Q: The target is a PadR family transcriptional regulator from Sporomusaceae: MPHRTEDYQTWVKVITALFILSILEEGAAHGNKINEEIKRRTDKMLNPNPNVLYPLLRVMEEKGYIAGSWDNVSTRNKRVYTINDCGKASIPALREKVDQHLCAAEQKLKMIRSSLLARSQEEKE

The starting binder is a nanobody: QLQLVESGGGLVQAGGSMRLSCAASRNVADMMMGWHRQAPGKQRELVAKIFGDYTDYADSVKGRFTISRDNTKNTVYLQMNSLKVEDTAVYYCAAWPMVDEPDYWGQGTQVTVSS

Modelled complex:
């Protein structure tokens, strides 16, 4: 049986999906533009892997959360994405899910810092 | 895992009404839900979908079909009015979690509209 890394991959997909919807709320965009915008919004702390981003866009389109069409202006055939009403309606629930994952991650990091890097409290101040 | 169980199908005369139900085994408020149908010899097609307060319908059923949900019962409904013979199909309940789970499908329920 293959091992499931679903917690890590799932949470990366959920965060990336929220970025995609948030970016598309501001206007139609190609996948490359979406990737650059994620980097810009996170001060380059996130650099989505195209091998994750583009399949995710395809899944979201197939499920009906976003729409895609081909840009016929160039021979490179860039796909332009837009958010639809179902995608907009999904944002509050997706934000809550992202918040839950972030809260859990913050607690883990706090405990790791406390366990490994904390010094006596009297040394601070 | 999510299980979807349809009920309410059967035989109805043209012009009649029928209500389908789809019970989910857990909370589904965070995912798109809907109905597809497959008529004999045809491709499966979307009939209706719902997420929160937003709904969308195939052109062929607009004004005749209404999708709704009761999140306290984890149930989605399809009210079908003014039924036509061409509405005869197997109706499938579906759930489309955004990106963190596969799609889920019910077993289907037969709707037969006689003239």
């Amino acid at each position: 049986m293959p091992h499931r890394t679903e917690d890590y991959q799932t949470w990366v997909k959920v965060i990336t999906a929220l970025f995609i919807l948030s970016i598309l709320e501001e206007g139609a965009a190609h996948g490359n533009k979406i990737n650059e915008e994620i980097k810009r919004r996170t001060d380059k702390m996130l650099n989505p892997n195209p091998n994750v981003l583009y399949p995710l866009l395809r899944v979201m389109e197939e499920k009906g959360y976003i729409a895609g069409s081909w840009d016929n202006v160039s021979t490179r055939n860039k796909r332009v994405y837009t958010i639809n009403d179902c995608g907009k309606a999904s944002i509050p629930a997706l934000r809550e899910k992202v918040d839950q994952h972030l809260c859990a991650a913050e607690q883990k990091l706090k405990m790791i810092r406390s366990s490994l890097l904390a010094r006596s409290q009297e040394e601070k101040e | 895992q999510l299980q979807l169980v349809e009920s309410g199908g059967g035989l109805v005369q043209a012009g009649g009404s029928m209500r389908l139900s789809c019970a989910a085994s857990r909370n589904v408020a965070d995912m798109m839900m809907g109905w597809h149908r497959q008529a004999p010899g045809k491709q499966r097609e979307l009939v209706a979908k719902i997420f929160g307060d937003y709904t969308d319908y195939a052109d062929s059923v607009k004004g005749r079909f209404t999708i709704s949900r009761d999140n306290t019962k984890n149930t989605v409904y399809l009210q079908m009015n003014s039924l036509k013979v061409e509405d005869t199909a197997v109706y499938y309940c579906a759930a489309w979690p955004m990106v963190d789970e596969p799609d889920y499908w019910g077993q289907g329920t037969q709707v037969t509209v006689s003239s």

Where do they meet?

A: The site is mostly helical, with a loop at target G64 and Y65. The nanobody's CDR1 and CDR2 loops lie against target Y65, C86 and their neighbours, while CDR3 reaches K63 and a nonpolar patch including L21, M60 and L94. Numbering is sequential along each chain, not by an antibody scheme. All structures and outcomes here are model predictions, untested by experiment. Each candidate is made from the best design so far, the template, and replaces it only by outranking it.

Q: Binder M32 rests on target Y65 and C86, with a backbone hydrogen bond to Y65. What does M32V do?

A: It comes out behind in the prediction, and the model cannot place the binder reliably. Short, branched valine may cover that surface less well than methionine.

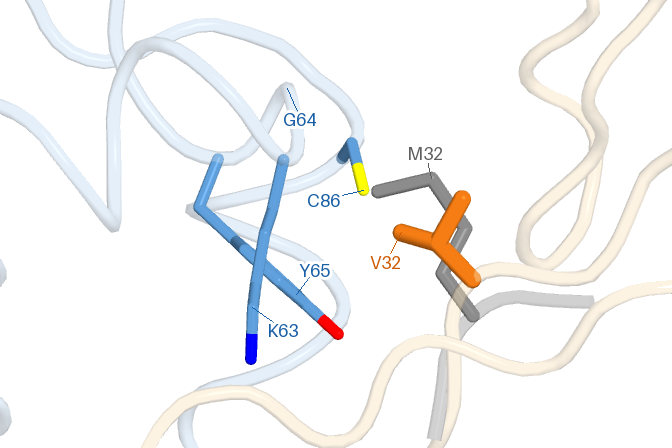
M32V near target Y65 and C86, with the old side chain gray, the new one orange and target residues blue. In every panel, a dashed line is a polar contact in that particular model; some don't hold up in repeat predictions, and the text doesn't count them.

Q: Binder D100 touches target V14 and forms a salt bridge with K97. How does D100Y fare?

A: The modelled interaction gets much weaker, with no dependable pose. Either the lost charge or the added bulk could be responsible.

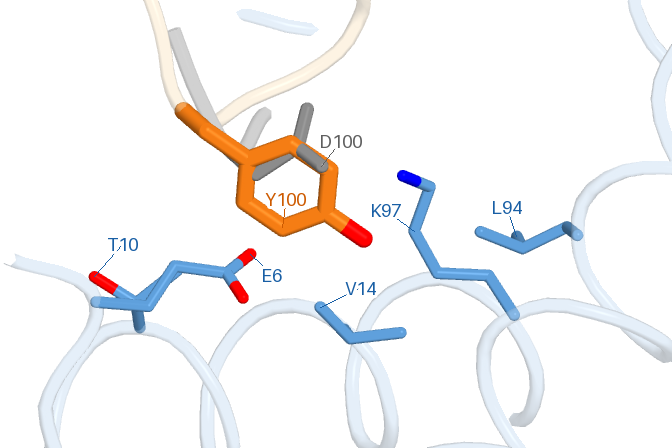
D100Y beside target T10, V14 and K97.

Q: And D100G, which removes that side chain?

A: This is also far inferior by the score, and its placement is uncertain. Since large and tiny replacements both suffer, the likely common cause is losing an acid near the target's lysines.

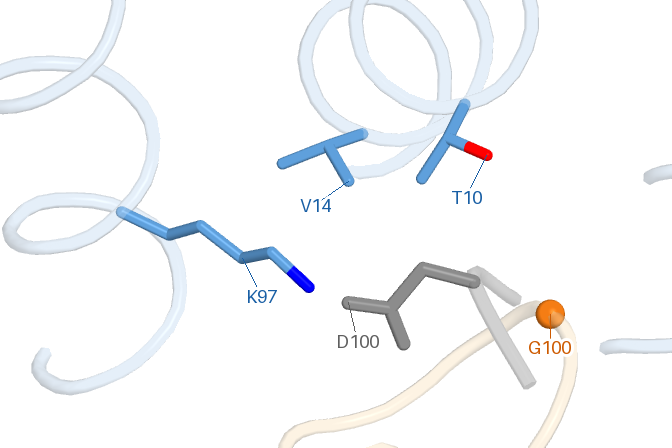
D100G with target T10, V14 and K97.

Q: Binder M31 only grazes target Y65. What about M31F?

A: It is predicted to impair binding. The ring finds no lasting contact, while binder D30 loses its salt bridge to target K97 and binder E101 its backbone hydrogen bond to target K63. The bulk may nudge the loops out of position.

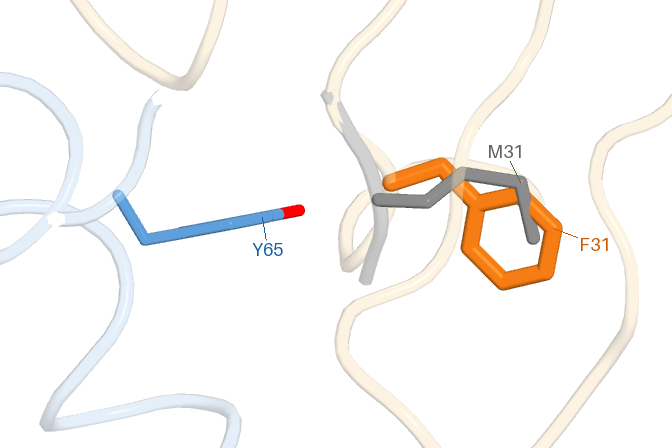
M31F next to target Y65.

Q: Binder K49 leans on target C86. What happens with K49I?

A: That candidate is less likely to bind, by the model, which settles on no clear arrangement. Isoleucine may lack the reach and flexibility of lysine.

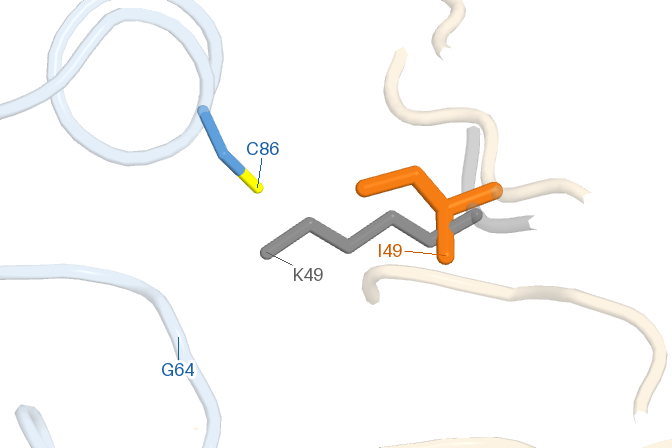
K49I near target G64 and C86.

Q: Binder P97 makes a backbone hydrogen bond to target K63. What follows from P97Q?

A: The prediction puts it far behind, without a trustworthy pose. Glutamine could offer the same backbone oxygen, so proline's contribution is probably to hold CDR3 in shape.

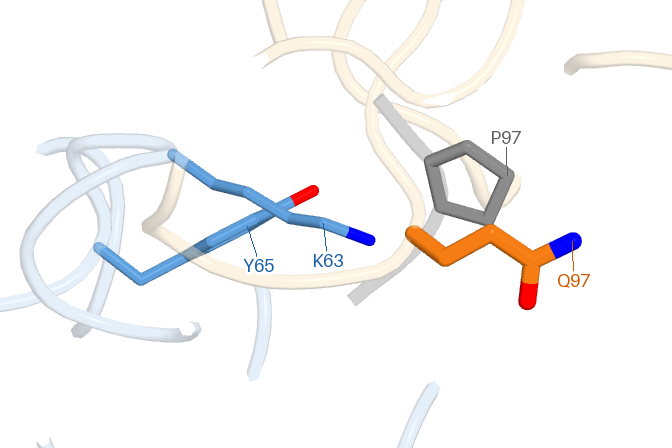
P97Q overlaid on the template's pose, with target K63 and Y65.

Q: Binder W96 lies against target K63, with a backbone hydrogen bond to Y65. How does W96R compare?

A: It is predicted to improve binding and becomes the template. Arginine keeps those contacts and adds a salt bridge to target E62. Elsewhere, binder D100 now presses against target K97, and binder E101 loses its bond to K63. Arginine plausibly suits the spot because its long stem can lie along K63 while its charged tip reaches the acid.

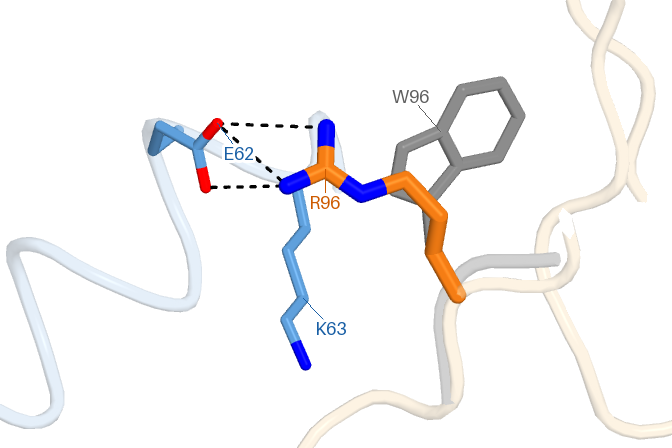
W96R beside target E62 and K63.

Q: Binder M98 nestles among target L21, M60, Y65 and L94, and its backbone bonds to K63. What does M98I do?

A: The score is about level, so the template keeps methionine. Isoleucine trades target L21 for A17, the K63 bond passes to binder V99, and binder D100 loses contact with target K97. The patch seems to accept another nonpolar residue of similar size.

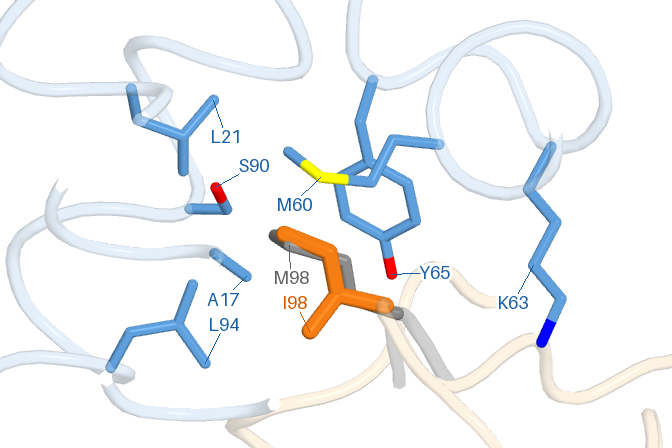
M98I among target A17, L21, M60, Y65 and L94.

Q: Next door, binder V99 touches target K13, V14, A17 and L56. What about V99L?

A: The modelled interaction gets weaker. Leucine keeps K13 and V14 and takes over the backbone bond to K63, but loses A17 and L56. Binder D100 switches its salt bridge from target K97 to K13. The longer side chain may not seat as neatly, shifting the loop.

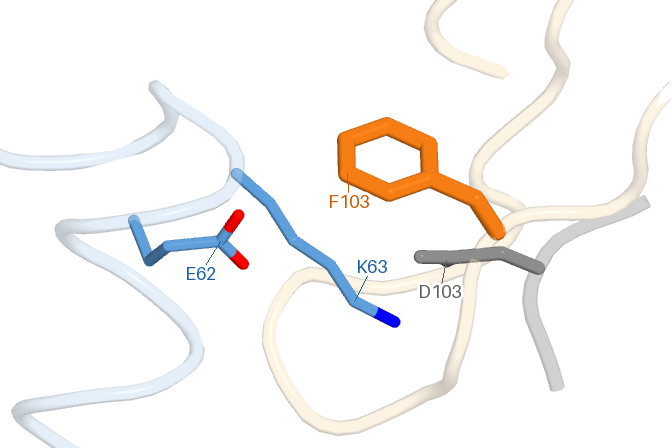
V99L with target K13, V14, A17 and L56.

Q: And going smaller at the same place, with V99G?

A: It too is inferior by the score. Glycine makes only a backbone bond to target K63, and binder D100 again loses target K97. Together, these candidates suggest a space that valine fills about as well as its size allows.

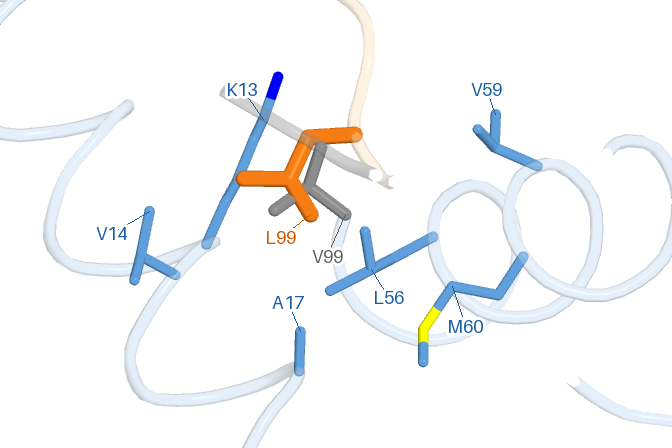
V99G near target K13, V14, A17 and L56.

Q: Back at binder M98, in its nonpolar patch, how does M98W fare?

A: By the model, it is much less likely to bind, and no convincing pose emerges. As isoleucine is tolerated, tryptophan is probably just too large.

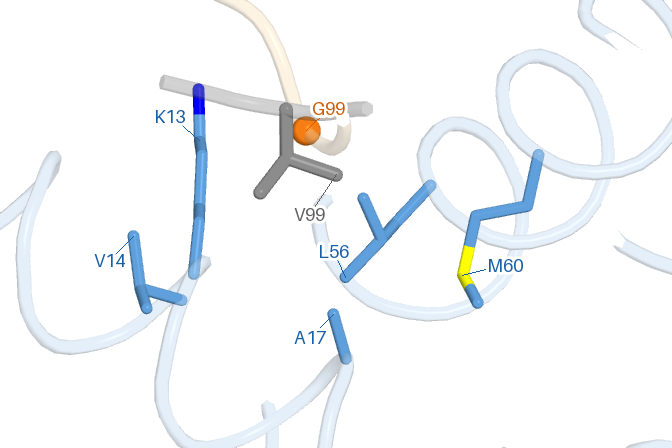
M98W among target L21, M60, Y65 and L94.

Q: Binder D103 forms a salt bridge with target K63. What happens with D103F?

A: It is predicted to impair binding severely, leaving the binder's position unresolved. Phenylalanine cannot pair with lysine's charge as aspartate does, which likely accounts for the loss.

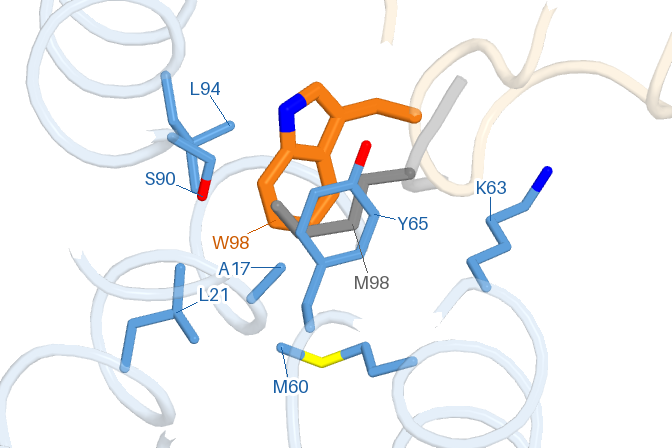
D103F overlaid on the template's pose, with target E62 and K63.

Q: In this template, binder M32 touches target G64, Y65 and C86, and still bonds to Y65. What does M32F do?

A: It comes out behind in the prediction. The ring touches the same residues, but the backbone bond goes. Binder Y54 slips from target D85 and A89 to C86, and binder M98 loses target L94. With valine also behind, this position seems to want a long, flexible chain.

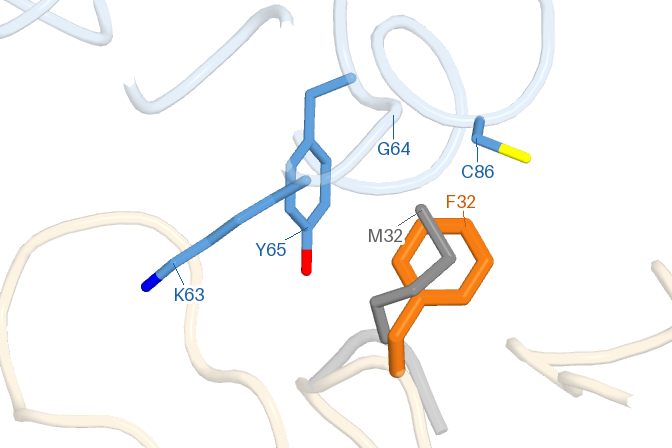
M32F beside target G64, Y65 and C86.

Q: Binder F51 sits against target Y65, C86, A89 and S90. How does F51M compare?

A: The modelled interaction gets stronger, and this candidate becomes the template. Methionine keeps C86, A89 and S90 but leaves Y65. Binder Y54 moves from target A89 to C86, and binder D100 gains a hydrogen bond to target T10 and contact with K13. Meanwhile, binder R96 loses its E62 salt bridge and M98 its backbone bond to K63. A slimmer side chain may let the whole binder resettle, though such mixed shifts give no single explanation.

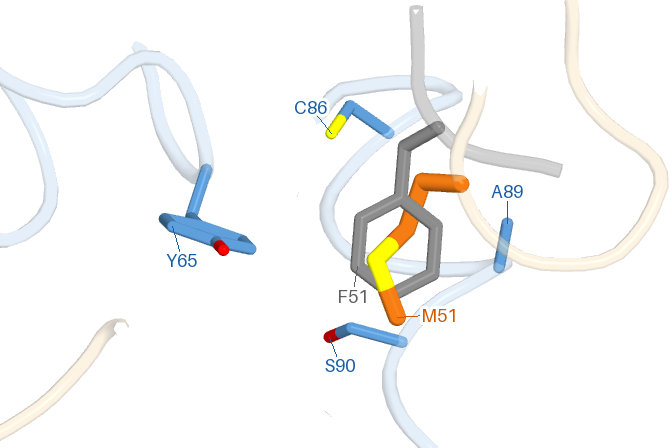
F51M with target Y65, C86, A89 and S90.

Q: Binder M98 still touches target L21, M60, Y65 and L94. What does M98I do on this template?

A: Again the prediction is essentially unchanged, and methionine stays. Isoleucine keeps all those contacts and adds target A17, while binder V99 gains a backbone bond to target K63 and binder D100 loses its bond to target T10. The gains and losses may simply cancel.

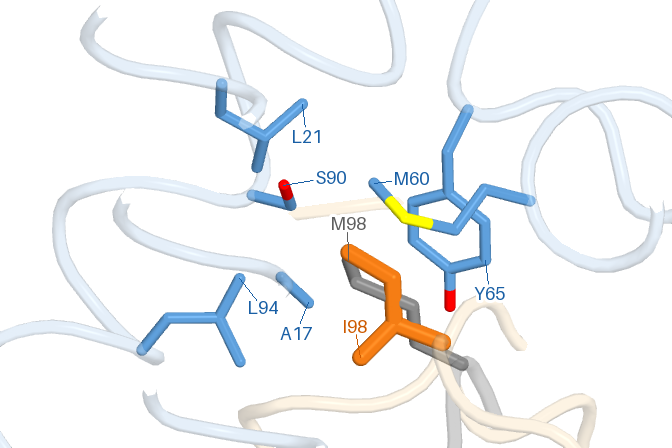
M98I near target A17, L21, M60, Y65 and L94.

Q: Binder M51 rests on target C86, A89 and S90. What about M51W?

A: It falls far behind in the prediction, with no reliable placement. Methionine outranks phenylalanine and far outranks tryptophan, which suggests limited room against this helix.

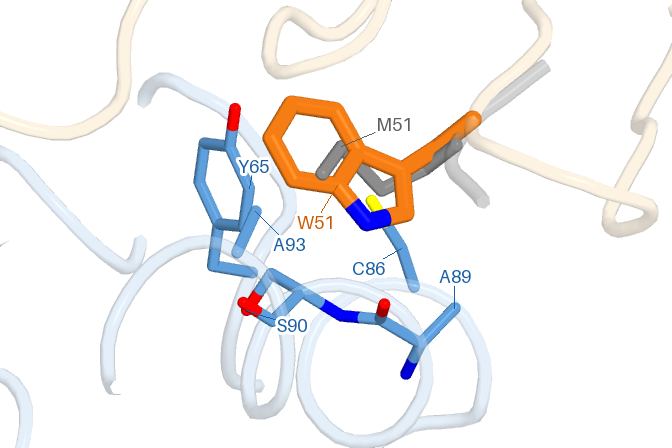
M51W beside target C86, A89, S90 and A93.

Q: Which design is best overall?

A: The one carrying W96R/F51M. It is far superior to the start by the score, and its predicted interface is moderately confident. Its sequence is: QLQLVESGGGLVQAGGSMRLSCAASRNVADMMMGWHRQAPGKQRELVAKIMGDYTDYADSVKGRFTISRDNTKNTVYLQMNSLKVEDTAVYYCAARPMVDEPDYWGQGTQVTVSS

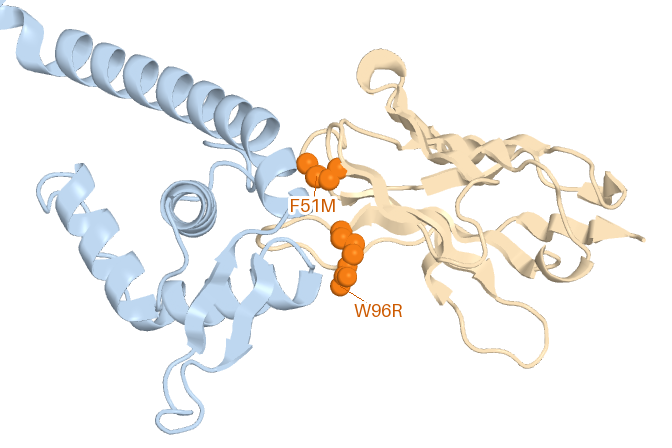
The whole final complex, with the target pale blue, the binder pale orange and the W96R/F51M side chains as orange spheres.

Q: What does this target want from a binder?

A: The predictions favor moderately sized nonpolar side chains at the centre: methionine or isoleucine at binder 98 for the patch around target M60 and L94, and valine at 99 against target V14. Flexible methionines do best at binder 32 and 51, along the surface from target Y65 to S90.

Around these, they favor charge. Binder D30, D100 and D103 pair with target K97, K13 and K63, respectively, in the best design. Arginine is preferred to tryptophan at binder 96, although its salt bridge does not persist. Binder P97 and K49 are worth keeping, as are the backbone bonds to target K63 and Y65.

The predictions argue against removing the acids at binder 100 and 103, replacing V99 with leucine or glycine, shortening M32, and putting aromatic rings at 31, 32, 51 or 98.